# A minibinder against thioredoxin-like protein CXXS1

The starting design is a 92-residue minibinder that meets thioredoxin-like protein CXXS1, from a flowering plant, with a helix and a sheet.

Target: MARVVKIDSAESWNFYVSQAKNQNCPIVAHFTALWCIPSVFMNSFFEELAFNYKDALFLIVDVDEVKEVASQLEVKAMPTFLFLKDGNAMDKLVGANPDEIKKRVDGFVQSSRVVHIA

Starting design: MSRVERAVIALARESALEMSAALGREFRLEDLVVAPEDERRARGYLLVRDLETGEERAYSLDVRLDARGRIERQAFRELKDVREFEEARARQ

Co-folded model of the target and the binder:
Amino acid sequence: MARVVKIDSAESWNFYVSQAKNQNCPIVAHFTALWCIPSVFMNSFFEELAFNYKDALFLIVDVDEVKEVASQLEVKAMPTFLFLKDGNAMDKLVGANPDEIKKRVDGFVQSSRVVHIA
Amino acid sequence: MSRVERAVIALARESALEMSAALGREFRLEDLVVAPEDERRARGYLLVRDLETGEERAYSLDVRLDARGRIERQAFRELKDVREFEEARARQ
């Protein structure tokens, strides 16, 4: 079963963002381009993150294939990682920096898991 | 030539080669300007030509090294206008 979902249209993006919102599921989105070697090198690392953080939805967006989504979210550099909760972009990390990306993913997913019953 | 400049040159050349394979069209790196900012940071400007259409595309590439000389961060951005490339060349 694939852990990372490739977004192929603006409609697909909207669908997964809406579904994640309905399920209180955090999203980590990797914006990439096939010619951008740093972004391509990050693909297998991103798959590992998705495998390790099963309670978050991991999306890949190729900015050349889905220009509208990248434009609307003001993604101007590759790679860019967006962190979304409840349909809102909560954090943005630009550049291939695996240690920083892992740290941000772990913190983002952990903060999204907290459920308190008073 | 500094370590960060060599890193920019190598990554720019490798990415330009991958562009042809990834996009299924023949592209050629026409020019590369490397603008160091300090010993650990540099920006490259790439001019790439699509050999089938003659269209030119411009990119910038940021590279930062850690204290040990390893790549700590790298990012590409497609430039909207080749003028940004031309301005970088003029500064050389």
């Amino acid at each position: 079963m694939a852990r990372v979902v490739k977004i192929d249209s603006a409609e697909s993006w909207n669908f997964y963002v809406s579904q994640a919102k309905n399920q209180n599921c955090p999203i980590v989105a990797h914006f990439t381009a096939l010619w951008c070697i740093p972004s391509v090198f990050m693909n297998s690392f991103f798959e590992e993150l998705a495998f390790n953080y099963k309670d978050a939805l991991f999306l890949i967006v190729d900015v050349d294939e889905v220009k509208e989504v990248a434009s609307q979210l003001e993604v101007k550099a590759m790679p860019t990682f967006l962190f979304l909760k409840d349909g809102n972009a909560m954090d943005k990390l630009v550049g291939a920096n695996p240690d920083e990306i892992k740290k941000r993913v772990d913190g983002f997913v952990q903060s999204s898991r907290v459920v308190h019953i008073a | 030539m500094s370590r960060v400049e060599r890193a920019v040159i190598a990554l720019a050349r490798e990415s330009a080669l991958e562009m042809s394979a990834a996009l299924g069209r023949e592209f050629r790196l026409e020019d590369l300007v490397v603008a160091p900012e300090d010993e650990r940071r540099a920006r490259g400007y790439l001019l790439v030509r699509d050999l089938e259409t003659g269209e030119e595309r411009a990119y910038s590439l940021d590279v930062r090294l850690d204290a040990r000389g390893r790549i700590e961060r790298q990012a590409f951005r497609e430039l909207k206008d080749v003028r940004e490339f031309e301005e970088a060349r003029a500064r050389q």

The binder's strand 4 forms backbone hydrogen bonds from Arg73, Gln74 and Phe76 to the target's Val94, Ala96 and Met78, respectively. Its helix 1 lies over the target's Leu34–Pro38 loop, and its Tyr59, on strand 3, rests against the target's Trp35. All structures and outcomes here are computed, not measured.

## Strand 4 and helix 1

Q: What does A75T do on strand 4?

A: The modelled interface deteriorates. The binder's Ala75 only grazes the target's Met78, Val94 and Gly95, and the mutant has no reliable pose. A branched side chain may fit poorly between backbone-bonded neighbours.

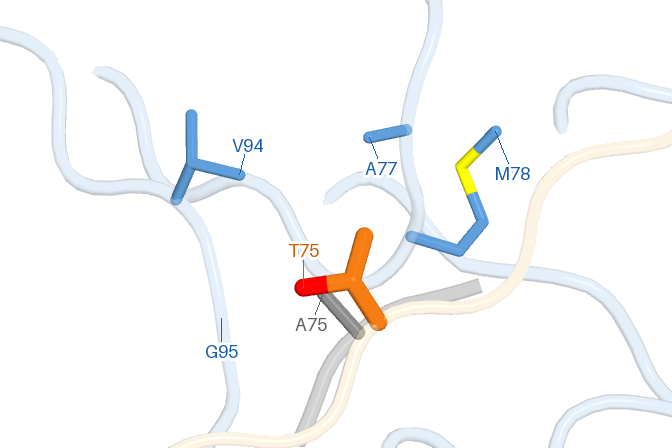
A75T by the target's Met78, Val94 and Gly95, with the old side chain gray, the new one orange and target residues blue. Throughout, dashed lines are the polar contacts of just the one model drawn; a bond that most other predictions lack is treated as absent in the text.

Q: How does E14Y fare on helix 1?

A: It is predicted to impair binding. The binder's Glu14 just brushes the target's Ile37, and the tyrosine mutant cannot be placed confidently, so contacts offer no explanation.

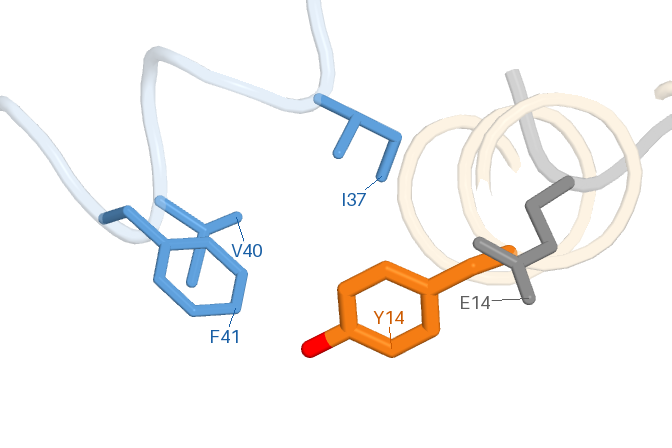
E14Y with the target's Ile37, Val40 and Phe41.

Q: What follows from A22E+Q74R?

A: The modelled interaction gets weaker. The binder's Ala22 lies against the target's Leu34 and Trp35, and its Gln74 against the target's Pro38. Charges may suit these nonpolar surroundings poorly, but the pose is uncertain and neither mutation is isolated.

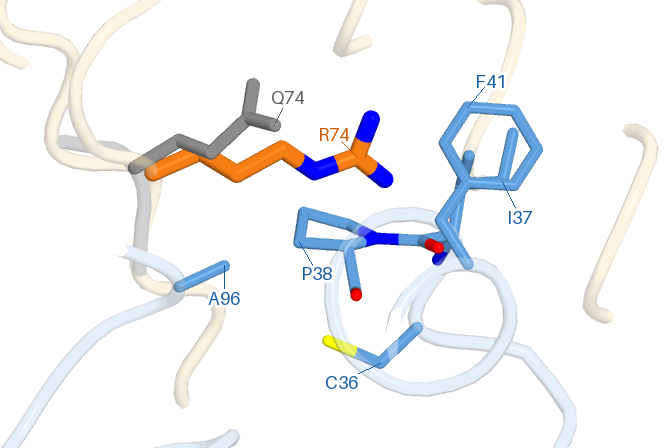
Q74R laid onto the earlier design's pose, near the target's Pro38 and Ala96.

Q: And E18M+A22W, both on helix 1?

A: The pair is expected to hurt. The binder's Glu18 contacts the target's Ile37, and tryptophan adds considerable bulk where Ala22 meets the target's Leu34 and Trp35. Without a dependable pose, crowding is only a guess.

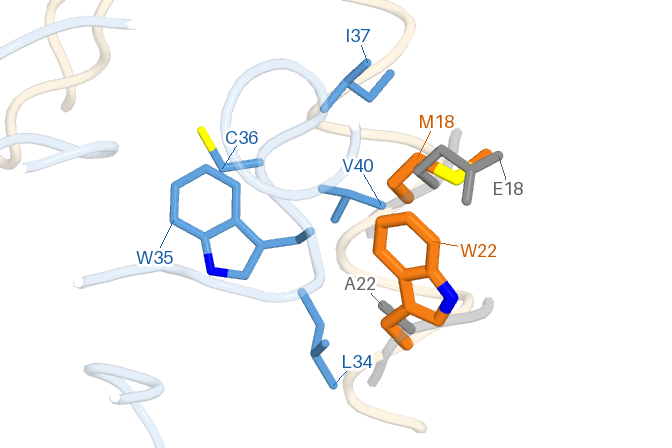
E18M+A22W with the target's Leu34, Trp35 and Ile37.

## Around the backbone pairing

Q: What happens with Q74W?

A: The modelled interface improves, and this mutant becomes the current lead. The binder's Trp74 keeps the backbone bond to the target's Ala96 and trades contact with Pro38 for the target's Cys36, Ile37, Pro79 and Ala96. The broad ring probably covers this nonpolar patch better than glutamine, outweighing the contacts lost by the binder's Leu11 and Phe76.

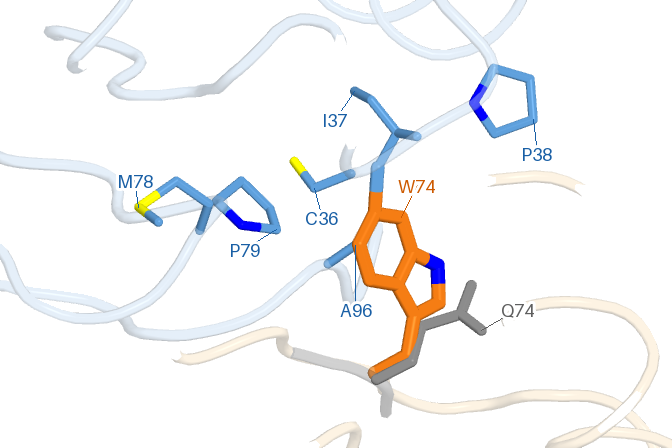
Q74W among the target's Cys36, Ile37, Pro79 and Ala96.

Q: What is the effect of E14G?

A: Computed binding goes down. In the current lead, the binder's Glu14 rests on the target's Pro38; the mutant has no trustworthy pose. Glycine and tyrosine both favor helices less than glutamate, which might explain both results here.

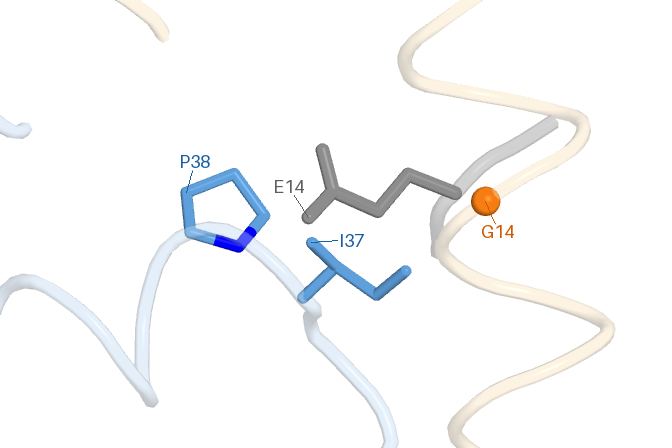
E14G beside the target's Ile37 and Pro38.

Q: How does R73W compare with the current lead?

A: It is predicted to improve binding and is carried forward. The binder's residue 73 keeps its hydrogen bond to the target's Val94 backbone and shifts its packing from the target's Asn97 to Gly95. Glycine leaves backbone exposed, plausibly a good seat for a flat ring. The binder's helix 1 also gains contacts with the target's Trp35, Ile37 and Pro38.

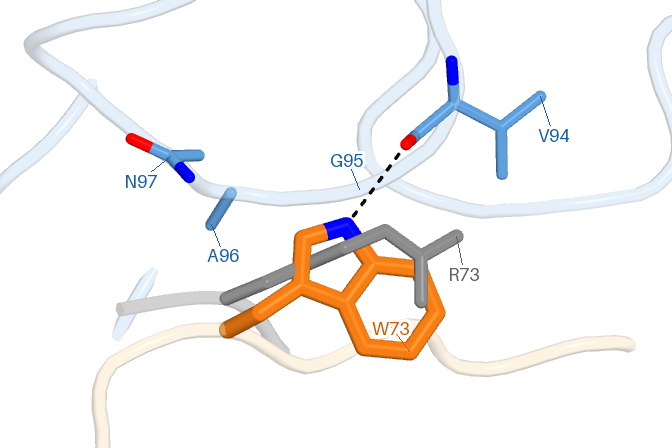
R73W with the target's Val94, Gly95 and Asn97.

Q: What does A75T do beside Trp73 and Trp74?

A: The modelled interaction gets much weaker. The binder's Ala75 still only skims the target's Met78, Val94 and Gly95, and threonine again leaves the pose unresolved. Light contact need not mean spare room.

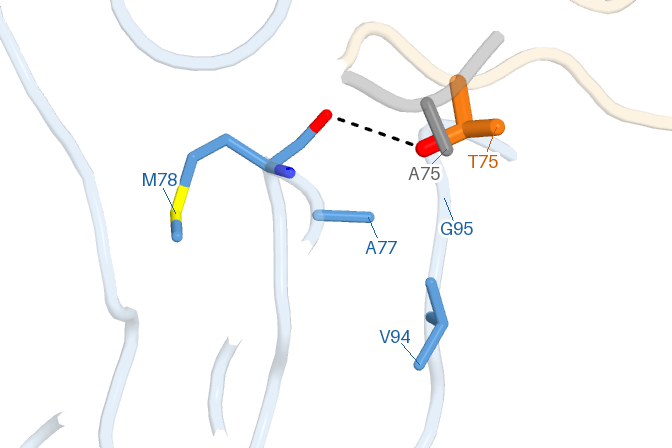
A75T near the target's Met78, Val94 and Gly95.

## Facing the target's Leu34–Pro38 loop

Q: What about A22E alone?

A: Computed binding is about the same, and the current lead stays. The binder's Glu22 retains contact with the target's Leu34 but not Trp35. Its Leu23 gains the target's Leu34 while other helix contacts lapse, so the changes may offset each other.

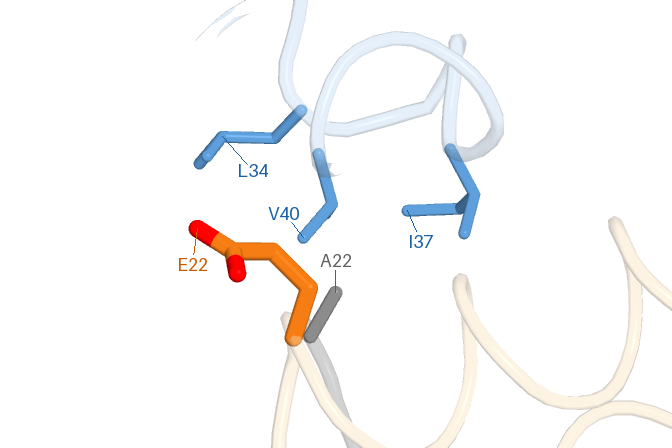
A22E near the target's Leu34, with the old binder laid onto the new pose.

Q: What does Y59V do on strand 3?

A: The modelled interaction gets stronger, making this the current lead. The smaller valine still contacts the target's Trp35, which the binder's Arg57 now reaches too. The binder's Glu18 leaves the target's Trp35 and Ile37 and hydrogen-bonds to its Ser39 backbone. Less bulk may let the loop settle differently.

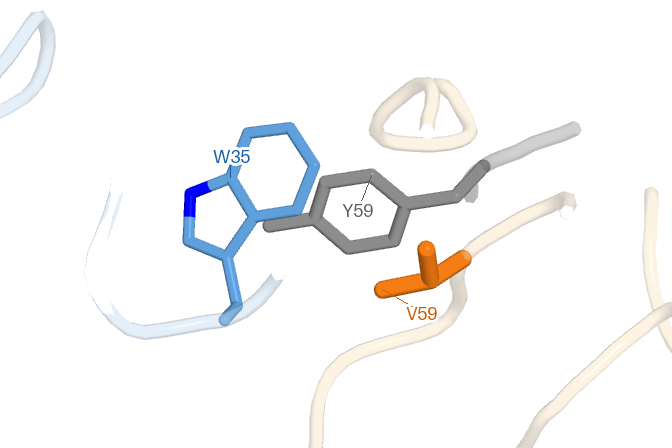
Y59V beside the target's Trp35.

## Strand 4 opposite the target's Met78

Q: How does A75T+F76A fare?

A: It is predicted to impair binding. The binder's Thr75 gains a hydrogen bond to the target's Met78 backbone, while its residue 76 keeps its own and shifts from the target's Cys36 to Trp35. However, the binder's Trp74 loses the target's Met42, and its Arg77 loses the target's Ala77.

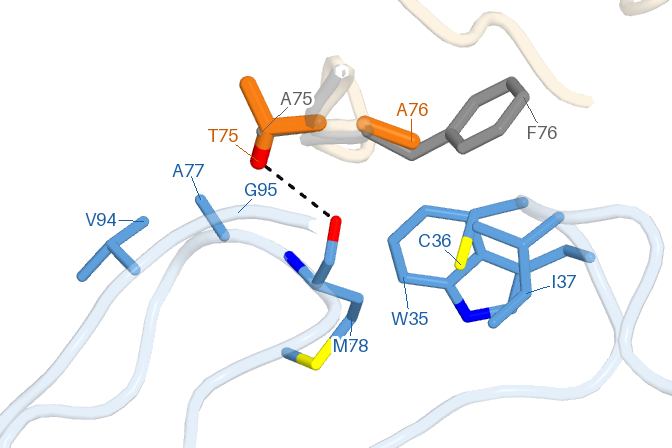
A75T+F76A with the target's Trp35, Cys36 and Met78.

Q: And F76A by itself?

A: The modelled interface is essentially unchanged, so the mutation is not kept. The binder's Ala76 again touches the target's Trp35 and bonds to its Met78, and contact with the target's Met42 is again lost. The phenyl ring seems dispensable.

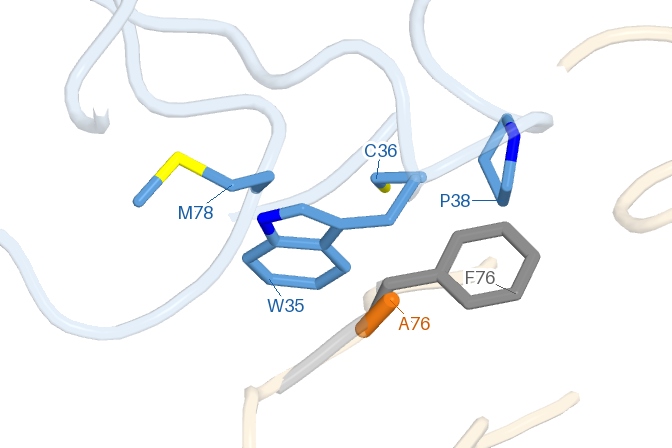
F76A with the target's Trp35, Cys36 and Met78.

Q: What about A75T by itself on this lead?

A: Computed binding falls. The binder's Thr75 presses against the target's Val94, while its Arg77 loses the target's Ala77 and its Glu18 loses the bond to the target's Ser39. Threonine may nudge the strand out of place, and is the likelier liability in A75T+F76A.

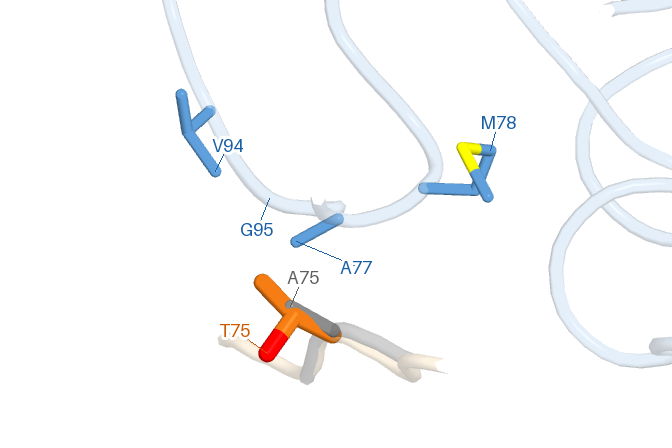
A75T with the target's Ala77, Met78 and Val94.

## Both sides of the target's loop

Q: What results from E18L+E78P?

A: The modelled interface deteriorates. The binder's Leu18 keeps contact with the target's Pro38 but lacks the bond to its Ser39. On strand 4, Pro78 removes a like charge near the target's Asp64 and adds contact with the target's Met78, but proline can distort strands. Either mutation could be responsible.

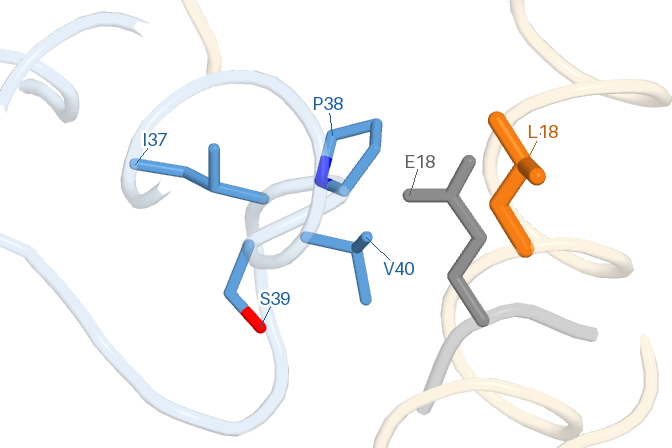
E18L near the target's Pro38 and Ser39.

Q: What does S15G do on helix 1?

A: The modelled interaction holds about level, and the current lead stands. The binder's Ser15 hydrogen-bonds to the target's Ile37 backbone, whereas glycine scarcely reaches that residue. The bond apparently contributes little overall.

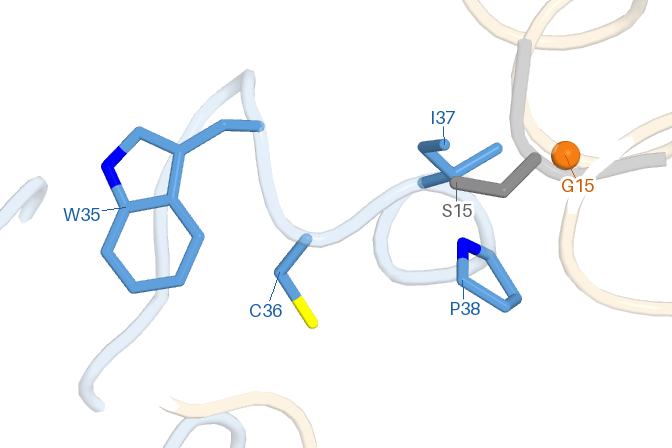
S15G beside the target's Ile37.

Q: How does S15G+F76A compare?

A: Computed binding goes up sharply, and both mutations are kept. The binder's Gly15 lightly touches the target's Ile37 and Pro38, and its Ala76 retains the target's Cys36 and the Met78 backbone bond. The binder's Leu61 gains the target's Pro38 and its Trp74 gains the target's Cys36, although helix 1 loses some contacts, including the bond to the target's Ser39. Neither mutation helps alone, so the loop may seat better only when both side chains shrink.

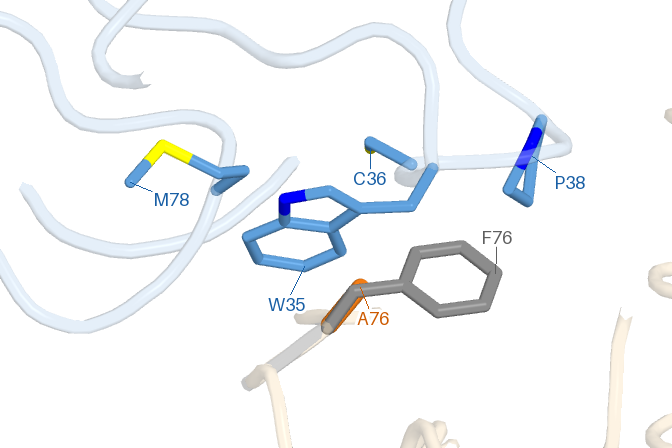
F76A with the target's Cys36, Pro38 and Met78.

## What the target wants

The best design overall is S15G+Y59V+R73W+Q74W+F76A, with a confidently modelled interface and far better predicted binding than the start.

Final design: MSRVERAVIALAREGALEMSAALGREFRLEDLVVAPEDERRARGYLLVRDLETGEERAVSLDVRLDARGRIEWWAARELKDVREFEEARARQ

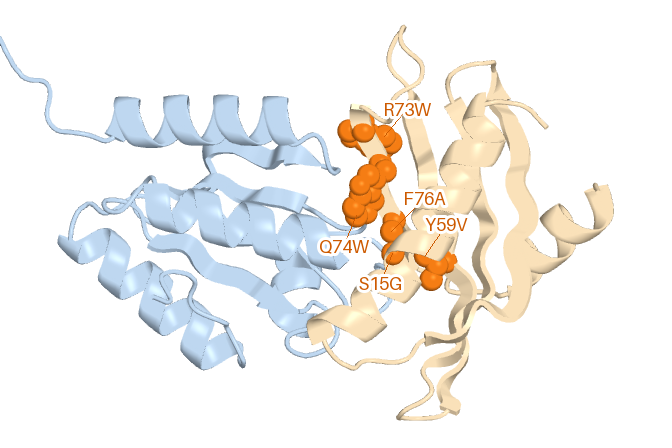
The final complex, with the target pale blue, the binder pale orange and side chains that differ from the start as orange spheres.

The predictions favor a strand 4 that hydrogen-bonds to the target's Val94, Ala96 and Met78 backbone from binder positions 73, 74 and 76. Tryptophan suits position 73, over the target's Gly95, and position 74, against the target's Cys36, Pro38, Met42, Pro79 and Ala96.

Around the target's loop they favor smaller side chains: valine at binder position 59, and glycine at 15 together with alanine at 76. The binder's Met19, Leu23, Phe27, Val48 and Leu61 provide nonpolar cover for the stretch from the target's Leu34 to Val40, while the binder's Arg57 lies on the target's Trp35 and forms a salt bridge with its Asp64.

On the binder, the predictions argue against threonine at 75 and tyrosine or glycine at 14. A22E+Q74R, E18M+A22W and E18L+E78P are disfavored as pairs, with the share of each mutation unresolved.